Biochemist: Which surface of the target does this antibody Fv cover?

Structural biologist: It covers a stretch of strands and adjoining loops on a bacterial DUF2283 domain-containing protein, where nonpolar side chains lie between acidic and basic patches. All structures and outcomes here are predictions, with no binding measurements behind them.

Biochemist: The target sequence is: MKFTYDPEADAAYFRLSKTRPQAAVEVREGVILHVTEHDKIVGIEILDAKSRLPIPALMKSPVADGAHSH

The starting design is: VH: QVQLVQSGAEVKKPGSSVKVSCKASGYTLGSLSIHWVRQAPGQGLEWMGEIKLRKGRADYNQRFKGRVTITADESTSTAYMELSSLRSEDTAVYYCARILGFPIKVPDIWGQGTLVTVSS VL: DIVMTQTPLSLSVTPGQPASISCRSSQSLVDSDGDNLLHWYLQKPGQSPQLLIYEASNRDSGVPDRFSGSGSGTDFTLKISRVEAEDVGVYYCMQYVQKPPTFGQGTKLEIK

Predicted structure:
Amino acid sequence: MKFTYDPEADAAYFRLSKTRPQAAVEVREGVILHVTEHDKIVGIEILDAKSRLPIPALMKSPVADGAHSH
Amino acid sequence: QVQLVQSGAEVKKPGSSVKVSCKASGYTLGSLSIHWVRQAPGQGLEWMGEIKLRKGRADYNQRFKGRVTITADESTSTAYMELSSLRSEDTAVYYCARILGFPIKVPDIWGQGTLVTVSS
Amino acid sequence: DIVMTQTPLSLSVTPGQPASISCRSSQSLVDSDGDNLLHWYLQKPGQSPQLLIYEASNRDSGVPDRFSGSGSGTDFTLKISRVEAEDVGVYYCMQYVQKPPTFGQGTKLEIK
């Protein structure tokens, strides 16, 4: 799992898979699932992220994508 | 299923302005940005600028500073590029392209292009 | 600006033969996560550019496996193992490690 923050958009992304998403579905305001055509969740996008997430702590967290996605 | 649809071709005189629209459809907007890239006849691709639809914030290529204005209407999922003080050298096909912002900053869906011809 | 230089600028290839296109950048295209932010596009005659390869080596959905990308840092290669008639057009490399994003000059591929 890999965490990314875009300060210009104030949006954050939890990358759950190396696979590039084909679609994005907003499941509640500012919470967006990135999916493949087979409905696999490959990422989670959070809008207005600075007010919702501990961005500094998440930026420092070590994330091993290979260990998560297998 | 995801499309960017641009406004039609235009013929303009030198010194005038042109405004091209780019409507995104077929999915939730998220943090996507719309980028504008032009291609003069027989030439390569040149990035003009971008706008993030949700925030409305534009960034420009310095080469067009003062002549290009990029705007967006989030409610209609439409971006606009206006190029002023047109010259014959501005004759080109103008493309919009989408970047989702995540996970990778890559233009993955392109509009069909809008030919702008500047002639006296 | 990061300058992207493609070679050759033109290719004429017999169907079924391989093709190779080089893209060199004036600065490293590696981001803070170690990924190479170099992408390849094909613009077929009369069409918009379409994404082929993202992050140097990943084929986009629907792209035939005869296309492959390789390289890192400043030197990148797009290879077509067996050229087909539908592969004609202009190939562009593109970087977006920093603004402004920039493109190579293009490589025109033709069938002879």
């Amino acid at each position: 799992m890999k965490f990314t923050y875009d300060p210009e958009a104030d949006a954050a992304y939890f990358r759950l898979s190396k696979t590039r998403p084909q679609a994005a579905v907003e499941v509640r305001e500012g919470v967006i699932l990135h999916v493949t055509e087979h409905d696999k969740i490959v990422g989670i996008e959070i809008l207005d992220a600075k007010s919702r997430l501990p961005i500094p702590a998440l930026m420092k967290s070590p994330v091993a994508d290979g260990a998560h996605s297998h | 299923q995801v499309q960017l649809v641009q406004s039609g071709a235009e013929v303009k005189k030198p010194g005038s302005s042109v405004k091209v629209s780019c409507k995104a459809s077929g999915y939730t907007l998220g943090s996507l940005s719309i980028h504008w890239v032009r291609q003069a006849p027989g030439q390569g691709l040149e990035w003009m600028g971008e706008i993030k639809l949700r925030k409305g914030r534009a960034d420009y290529n310095q080469r067009f500073k003062g002549r290009v204005t990029i705007t967006a209407d989030e409610s209609t999922s439409t971006a606009y590029m206006e190029l002023s003080s047109l010259r014959s050298e501005d004759t080109a096909v103008y493309y919009c392209a989408r970047i989702l912002g995540f996970p990778i900053k890559v233009p993955d869906i392109w509009g069909q292009g809008t030919l702008v011809t500047v002639s006296s | 600006d990061i300058v992207m230089t493609q070679t050759p600028l033109s290719l004429s290839v017999t169907p079924g033969q391989p093709a190779s296109i080089s893209c060199r950048s004036s600065q490293s295209l590696v981001d803070s996560d170690g990924d190479n932010l170099l992408h390849w596009y094909l613009q077929k005659p009369g069409q918009s550019p379409q994404l082929l390869i993202y992050e140097a080596s990943n084929r986009d959905s629907g792209v035939p496996d005869r296309f492959s990308g390789s390289g890192s840092g400043t030197d990148f290669t797009l290879k077509i193992s067996r050229v087909e008639a539908e592969d004609v057009g202009v190939y562009y490399c593109m970087q977006y490690v920093q603004k402004p994003p920039t493109f190579g000059q293009g490589t025109k591929l033709e069938i002879k």

Numbering is sequential along each chain, not by an antibody scheme, and binder residues are marked heavy or light. What happens with heavy G30→L plus light D60→N?

Structural biologist: Heavy G30 in CDR-H1 grazes target I32 and E45, while light D60 in CDR-L2 forms a salt bridge with target R20. Predicted binding is reduced. The leucine rests against target I32, but the asparagine offers R20 only a hydrogen bond, and CDR-H3 loses some contacts. Losing the charge pair may matter, though either replacement could be responsible.

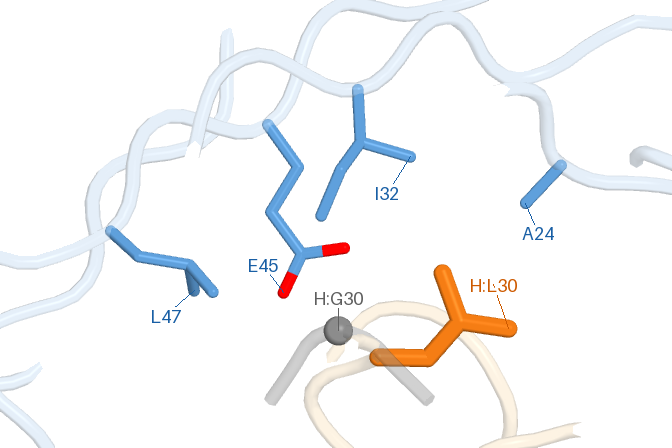
Heavy G30→L, with the old residue gray, the new one orange, and target A24, I32, E45 and L47 blue. Here and below, any dashes link polar atoms that lie close in one sampled model; some don't hold up in repeat predictions, and the text doesn't count them.

Biochemist: What about heavy L100→T with heavy F102→V?

Structural biologist: In CDR-H3, heavy L100 touches target P21, and heavy F102 lies against target A11, Y13 and E45. Predicted binding is essentially unchanged. Both smaller side chains make only glancing contact. New salt bridges elsewhere, to target E8 and K2, may compensate.

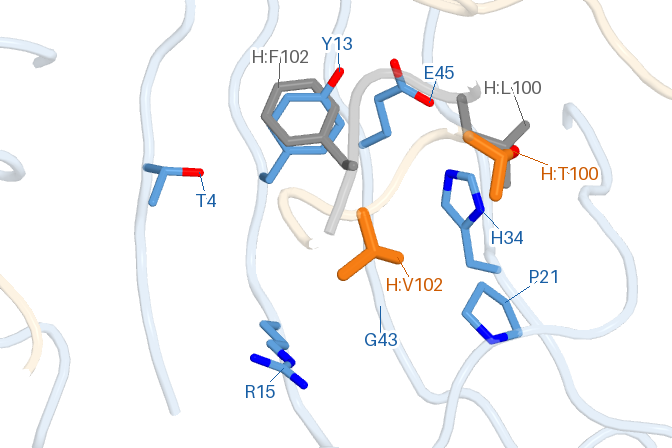
Heavy L100→T and F102→V near target Y13, P21, H34 and E45.

Biochemist: And light D35→W?

Structural biologist: Light D35 in CDR-L1 pairs with the charge of target K2. The mutant performs about like the starting design in silico. Tryptophan lies against target K2, R15 and K18, so broader packing may roughly repay the lost salt bridge.

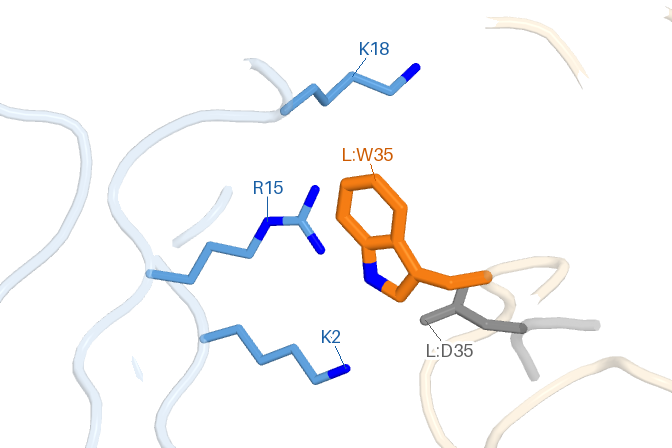
Light D35→W with target K2, R15 and K18.

Biochemist: What does heavy D59→E do?

Structural biologist: Heavy D59 in CDR-H2 has no lasting contact with the target. The replacement leaves predicted binding about the same. Glutamate makes no stable contact either, which probably explains why the extra length matters little.

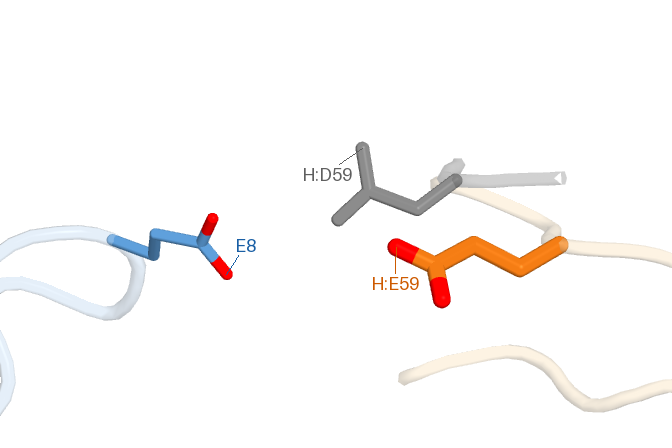
Heavy D59→E with target E8.

Biochemist: How does heavy S31→H fare?

Structural biologist: Heavy S31 in CDR-H1 hydrogen-bonds to target E45 through both side chain and backbone. Predicted binding hardly changes. Histidine keeps only the backbone bond, suggesting that the serine hydroxyl is dispensable in this setting.

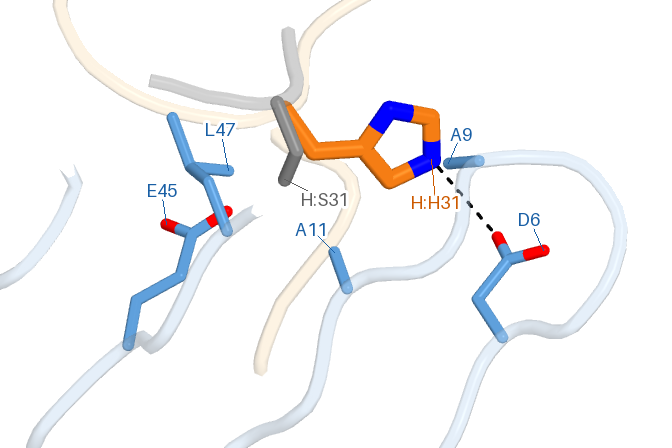
Heavy S31→H among target D6, A11 and E45.

Biochemist: And heavy K52→H together with heavy P103→A?

Structural biologist: Heavy K52 in CDR-H2 has no consistent partner, while heavy P103 in CDR-H3 meets target Y13, R15 and P21. In silico, the mutant is roughly level with the start. Histidine finds no partner either, and alanine retains only target Y13. Added packing by heavy L100 and I104 may make up the difference.

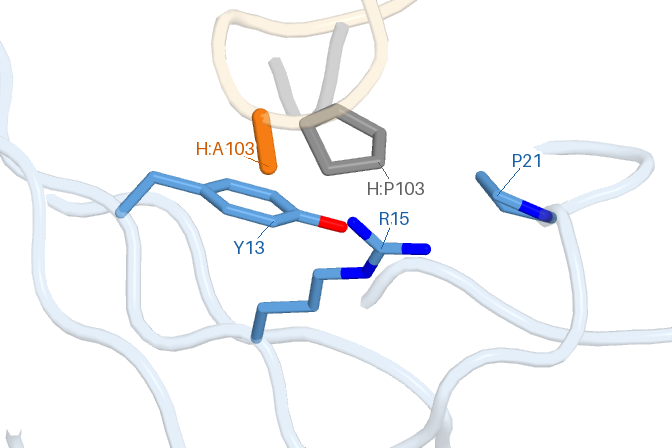
Heavy P103→A beside target Y13, R15 and P21.

Biochemist: What comes of heavy R54→Y?

Structural biologist: Heavy R54 in CDR-H2 leans on target L47. The replacement is predicted to improve binding, making this the best design so far. Tyrosine touches target A9 as well as L47, and its ring probably suits that nonpolar patch better than a charged group. Nearby, heavy R57 gains a salt bridge to target E8, but that also appears in mutants with no benefit.

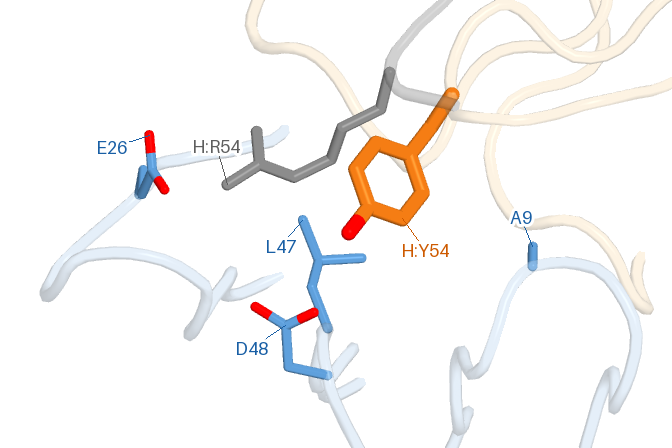
Heavy R54→Y with target A9, E26, L47 and D48.

Biochemist: On that background, what about light D33→S?

Structural biologist: Light D33 in CDR-L1 sits against target K2 and forms a salt bridge with it. Predicted binding is improved, and the serine is kept. It still touches target K2, now with a hydrogen bond, while light D35 takes up a salt bridge to that lysine. Perhaps the lysine is better served without neighbouring acids competing for it.

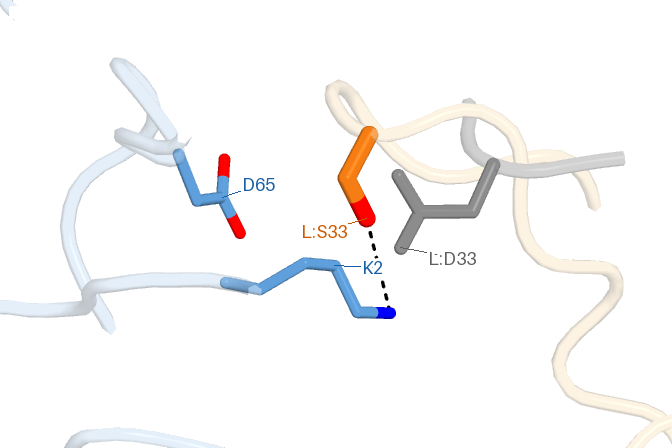
Light D33→S with target K2 and D65.

Biochemist: How about heavy G101→S plus heavy P103→G?

Structural biologist: In CDR-H3, heavy G101 skims target Y13 and H34, and heavy P103 now rests on target T4 and Y13. This mutant underperforms the best design so far in silico. Serine meets target Y13, but the new glycine makes little contact, and the loop loses contacts with target Q22 and A23. Removing proline may loosen the loop, although the replacements' effects cannot be separated.

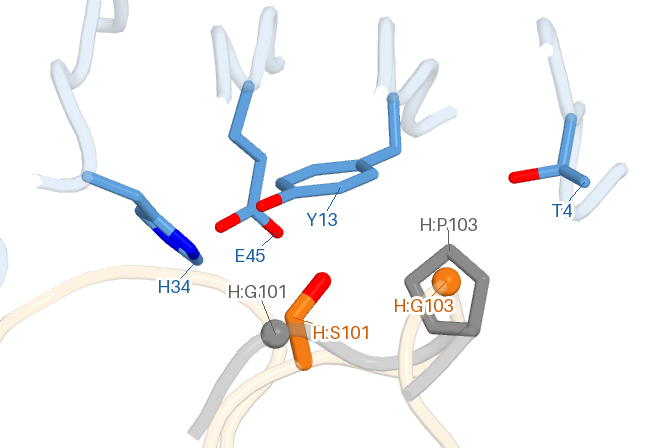
Heavy G101→S and P103→G near target T4, Y13 and H34.

Biochemist: What happens with heavy S31→N?

Structural biologist: Heavy S31 now hydrogen-bonds to target H34 and E45, alongside its backbone bond to E45. Predicted binding is sharply reduced. Asparagine keeps the backbone bond, but its side chain bonds to target D6 and touches A11 instead. CDR-H3 also loses contacts with target Q22 and H34, so the switch may disturb the wider fit.

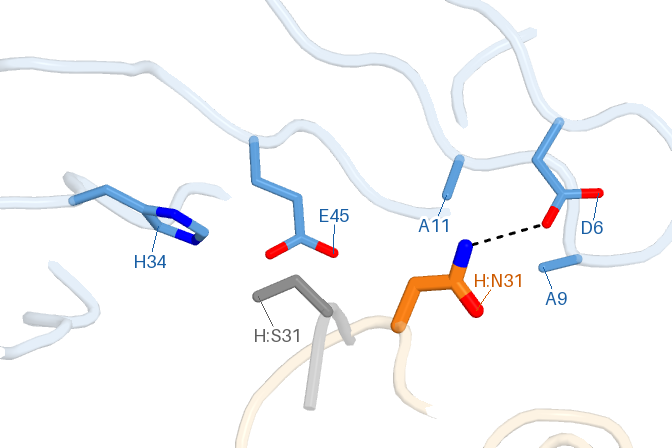
Heavy S31→N among target D6, A11, H34 and E45.

Biochemist: And heavy F102→I?

Structural biologist: At this stage heavy F102 spreads across target T4, D6, A11, A12, Y13 and E45. The replacement is predicted to impair binding. Isoleucine reaches only target D6 and A11, and probably cannot cover the strands as a flat ring does. Valine is tolerated in the earlier paired mutant, perhaps because the ring has less contact to lose in the starting design.

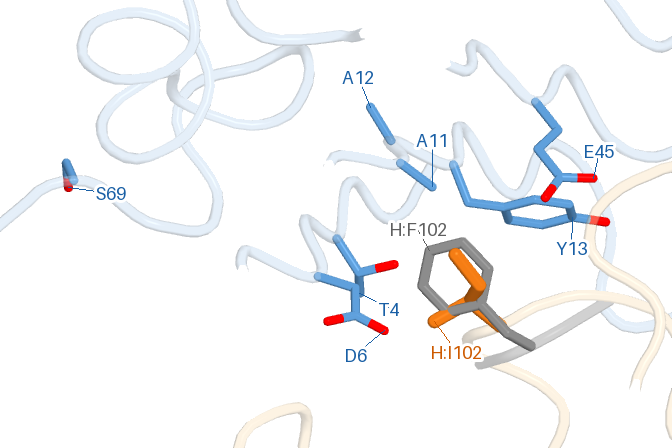
Heavy F102→I with target T4, D6, A11, A12, Y13 and E45.

Biochemist: What about heavy S31→N combined with heavy R57→I?

Structural biologist: Heavy S31 bonds to target H34 and E45, and heavy R57 in CDR-H2 lies along target E8 in a salt bridge. The mutant outperforms the best design so far in silico, and both replacements carry forward. Asparagine makes the same contacts as it does alone, isoleucine presses against target E8 and A9, and heavy L29 gains target A24 and V25. Since asparagine alone does so poorly, isoleucine accounts for the turnaround, possibly by letting both loops settle. Whether asparagine then helps is unknown.

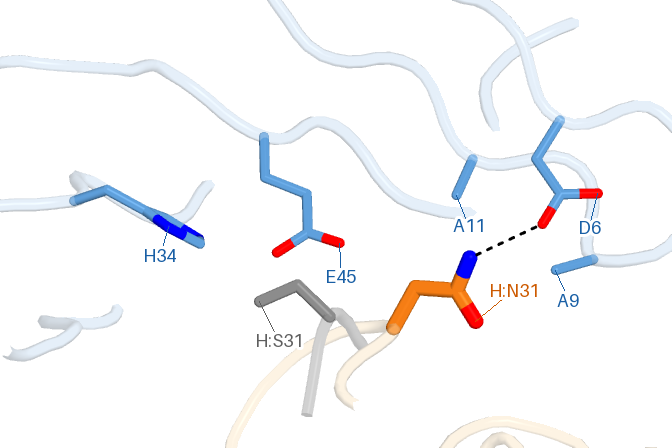
Heavy S31→N with target D6, A9, A11, H34 and E45.

Biochemist: How does heavy I104→F fare?

Structural biologist: Heavy I104 in CDR-H3 contacts target R15 and P21. Predicted binding is improved, so this becomes the best design so far. Phenylalanine keeps those partners and adds target Y13, T19 and R20. The larger ring likely fills the space between strand and loop more completely.

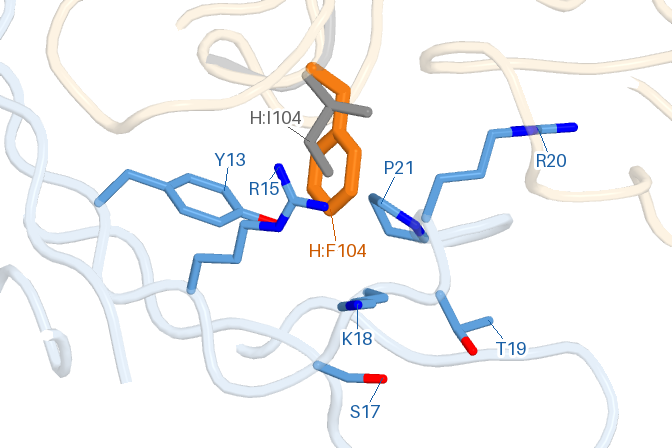
Heavy I104→F with target Y13, R15, T19, R20 and P21.

Biochemist: What does heavy G101→A do?

Structural biologist: Heavy G101 only brushes target Y13, P21 and H34. Predicted binding is about unchanged, and glycine stays. The added methyl meets target Y13 and P21, but heavy F104 loses target Y13, so the replacement may simply trade contacts.

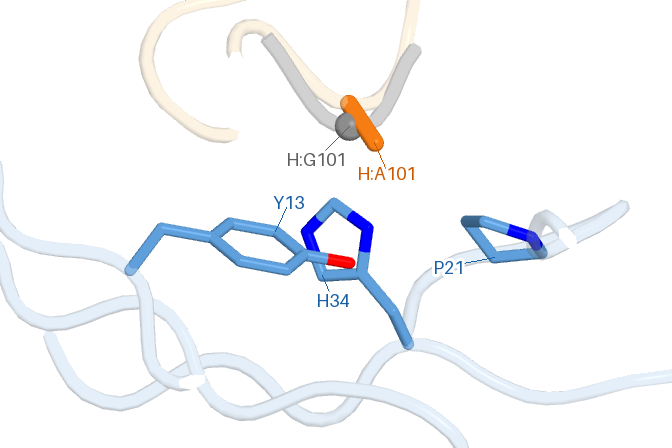
Heavy G101→A beside target Y13, P21 and H34.

Biochemist: And light E55→Y?

Structural biologist: Light E55 in CDR-L2 forms a salt bridge with target R15. In silico, this mutant underperforms. Tyrosine substitutes a hydrogen bond, and light D35 loses its salt bridge to target K2. This basic patch seems to prefer a negative charge here, despite new packing nearby.

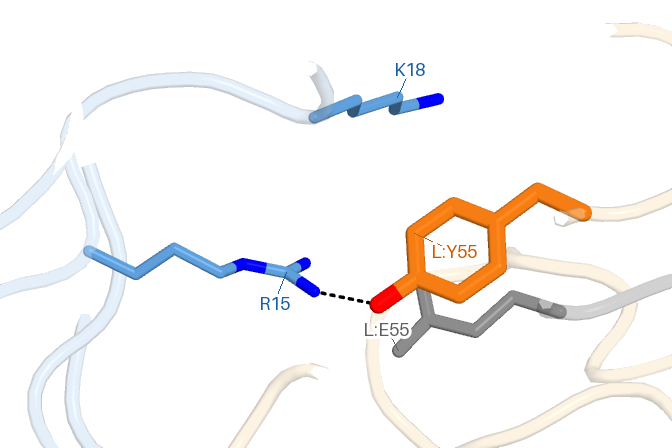
Light E55→Y with target R15 and K18.

Biochemist: Which design is best overall?

Structural biologist: The one carrying heavy S31→N, R54→Y, R57→I and I104→F with light D33→S. Its predicted binding is greatly improved over the start, and its interface is modelled with confidence.

Its sequence is: VH: QVQLVQSGAEVKKPGSSVKVSCKASGYTLGNLSIHWVRQAPGQGLEWMGEIKLYKGIADYNQRFKGRVTITADESTSTAYMELSSLRSEDTAVYYCARILGFPFKVPDIWGQGTLVTVSS VL: DIVMTQTPLSLSVTPGQPASISCRSSQSLVDSSGDNLLHWYLQKPGQSPQLLIYEASNRDSGVPDRFSGSGSGTDFTLKISRVEAEDVGVYYCMQYVQKPPTFGQGTKLEIK

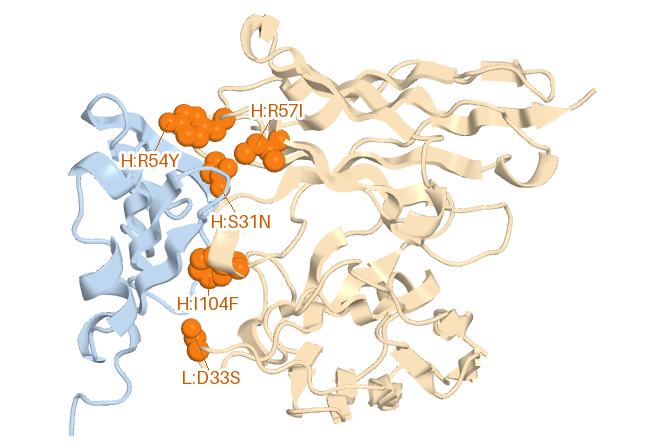
The final complex, with the target pale blue, the binder pale orange, and side chains that differ from the start as orange spheres.

Biochemist: So what does this target want from a binder?

Structural biologist: The predictions favor aromatic rings at heavy 102 and 104, covering the strands around target Y13 and the loop from T19 to P21, with heavy L100 and P103 packing alongside. They also favor tyrosine at heavy 54 against target A9 and L47, and isoleucine at heavy 57 when paired with asparagine at heavy 31. The backbone bond between heavy 31 and target E45 persists with every side chain tried.

On the basic side, the favored design has light E55 facing target R15, and light D60 and heavy D108 facing target R20. Not every charge pair is needed, since serine is preferred at light 33 while light D35 serves target K2.

The predictions argue against asparagine at heavy 31 on its own, isoleucine at heavy 102 once the ring is well seated, and tyrosine at light 55. They also disfavor heavy G30→L with light D60→N, and heavy G101→S with P103→G, though those are judged only as pairs.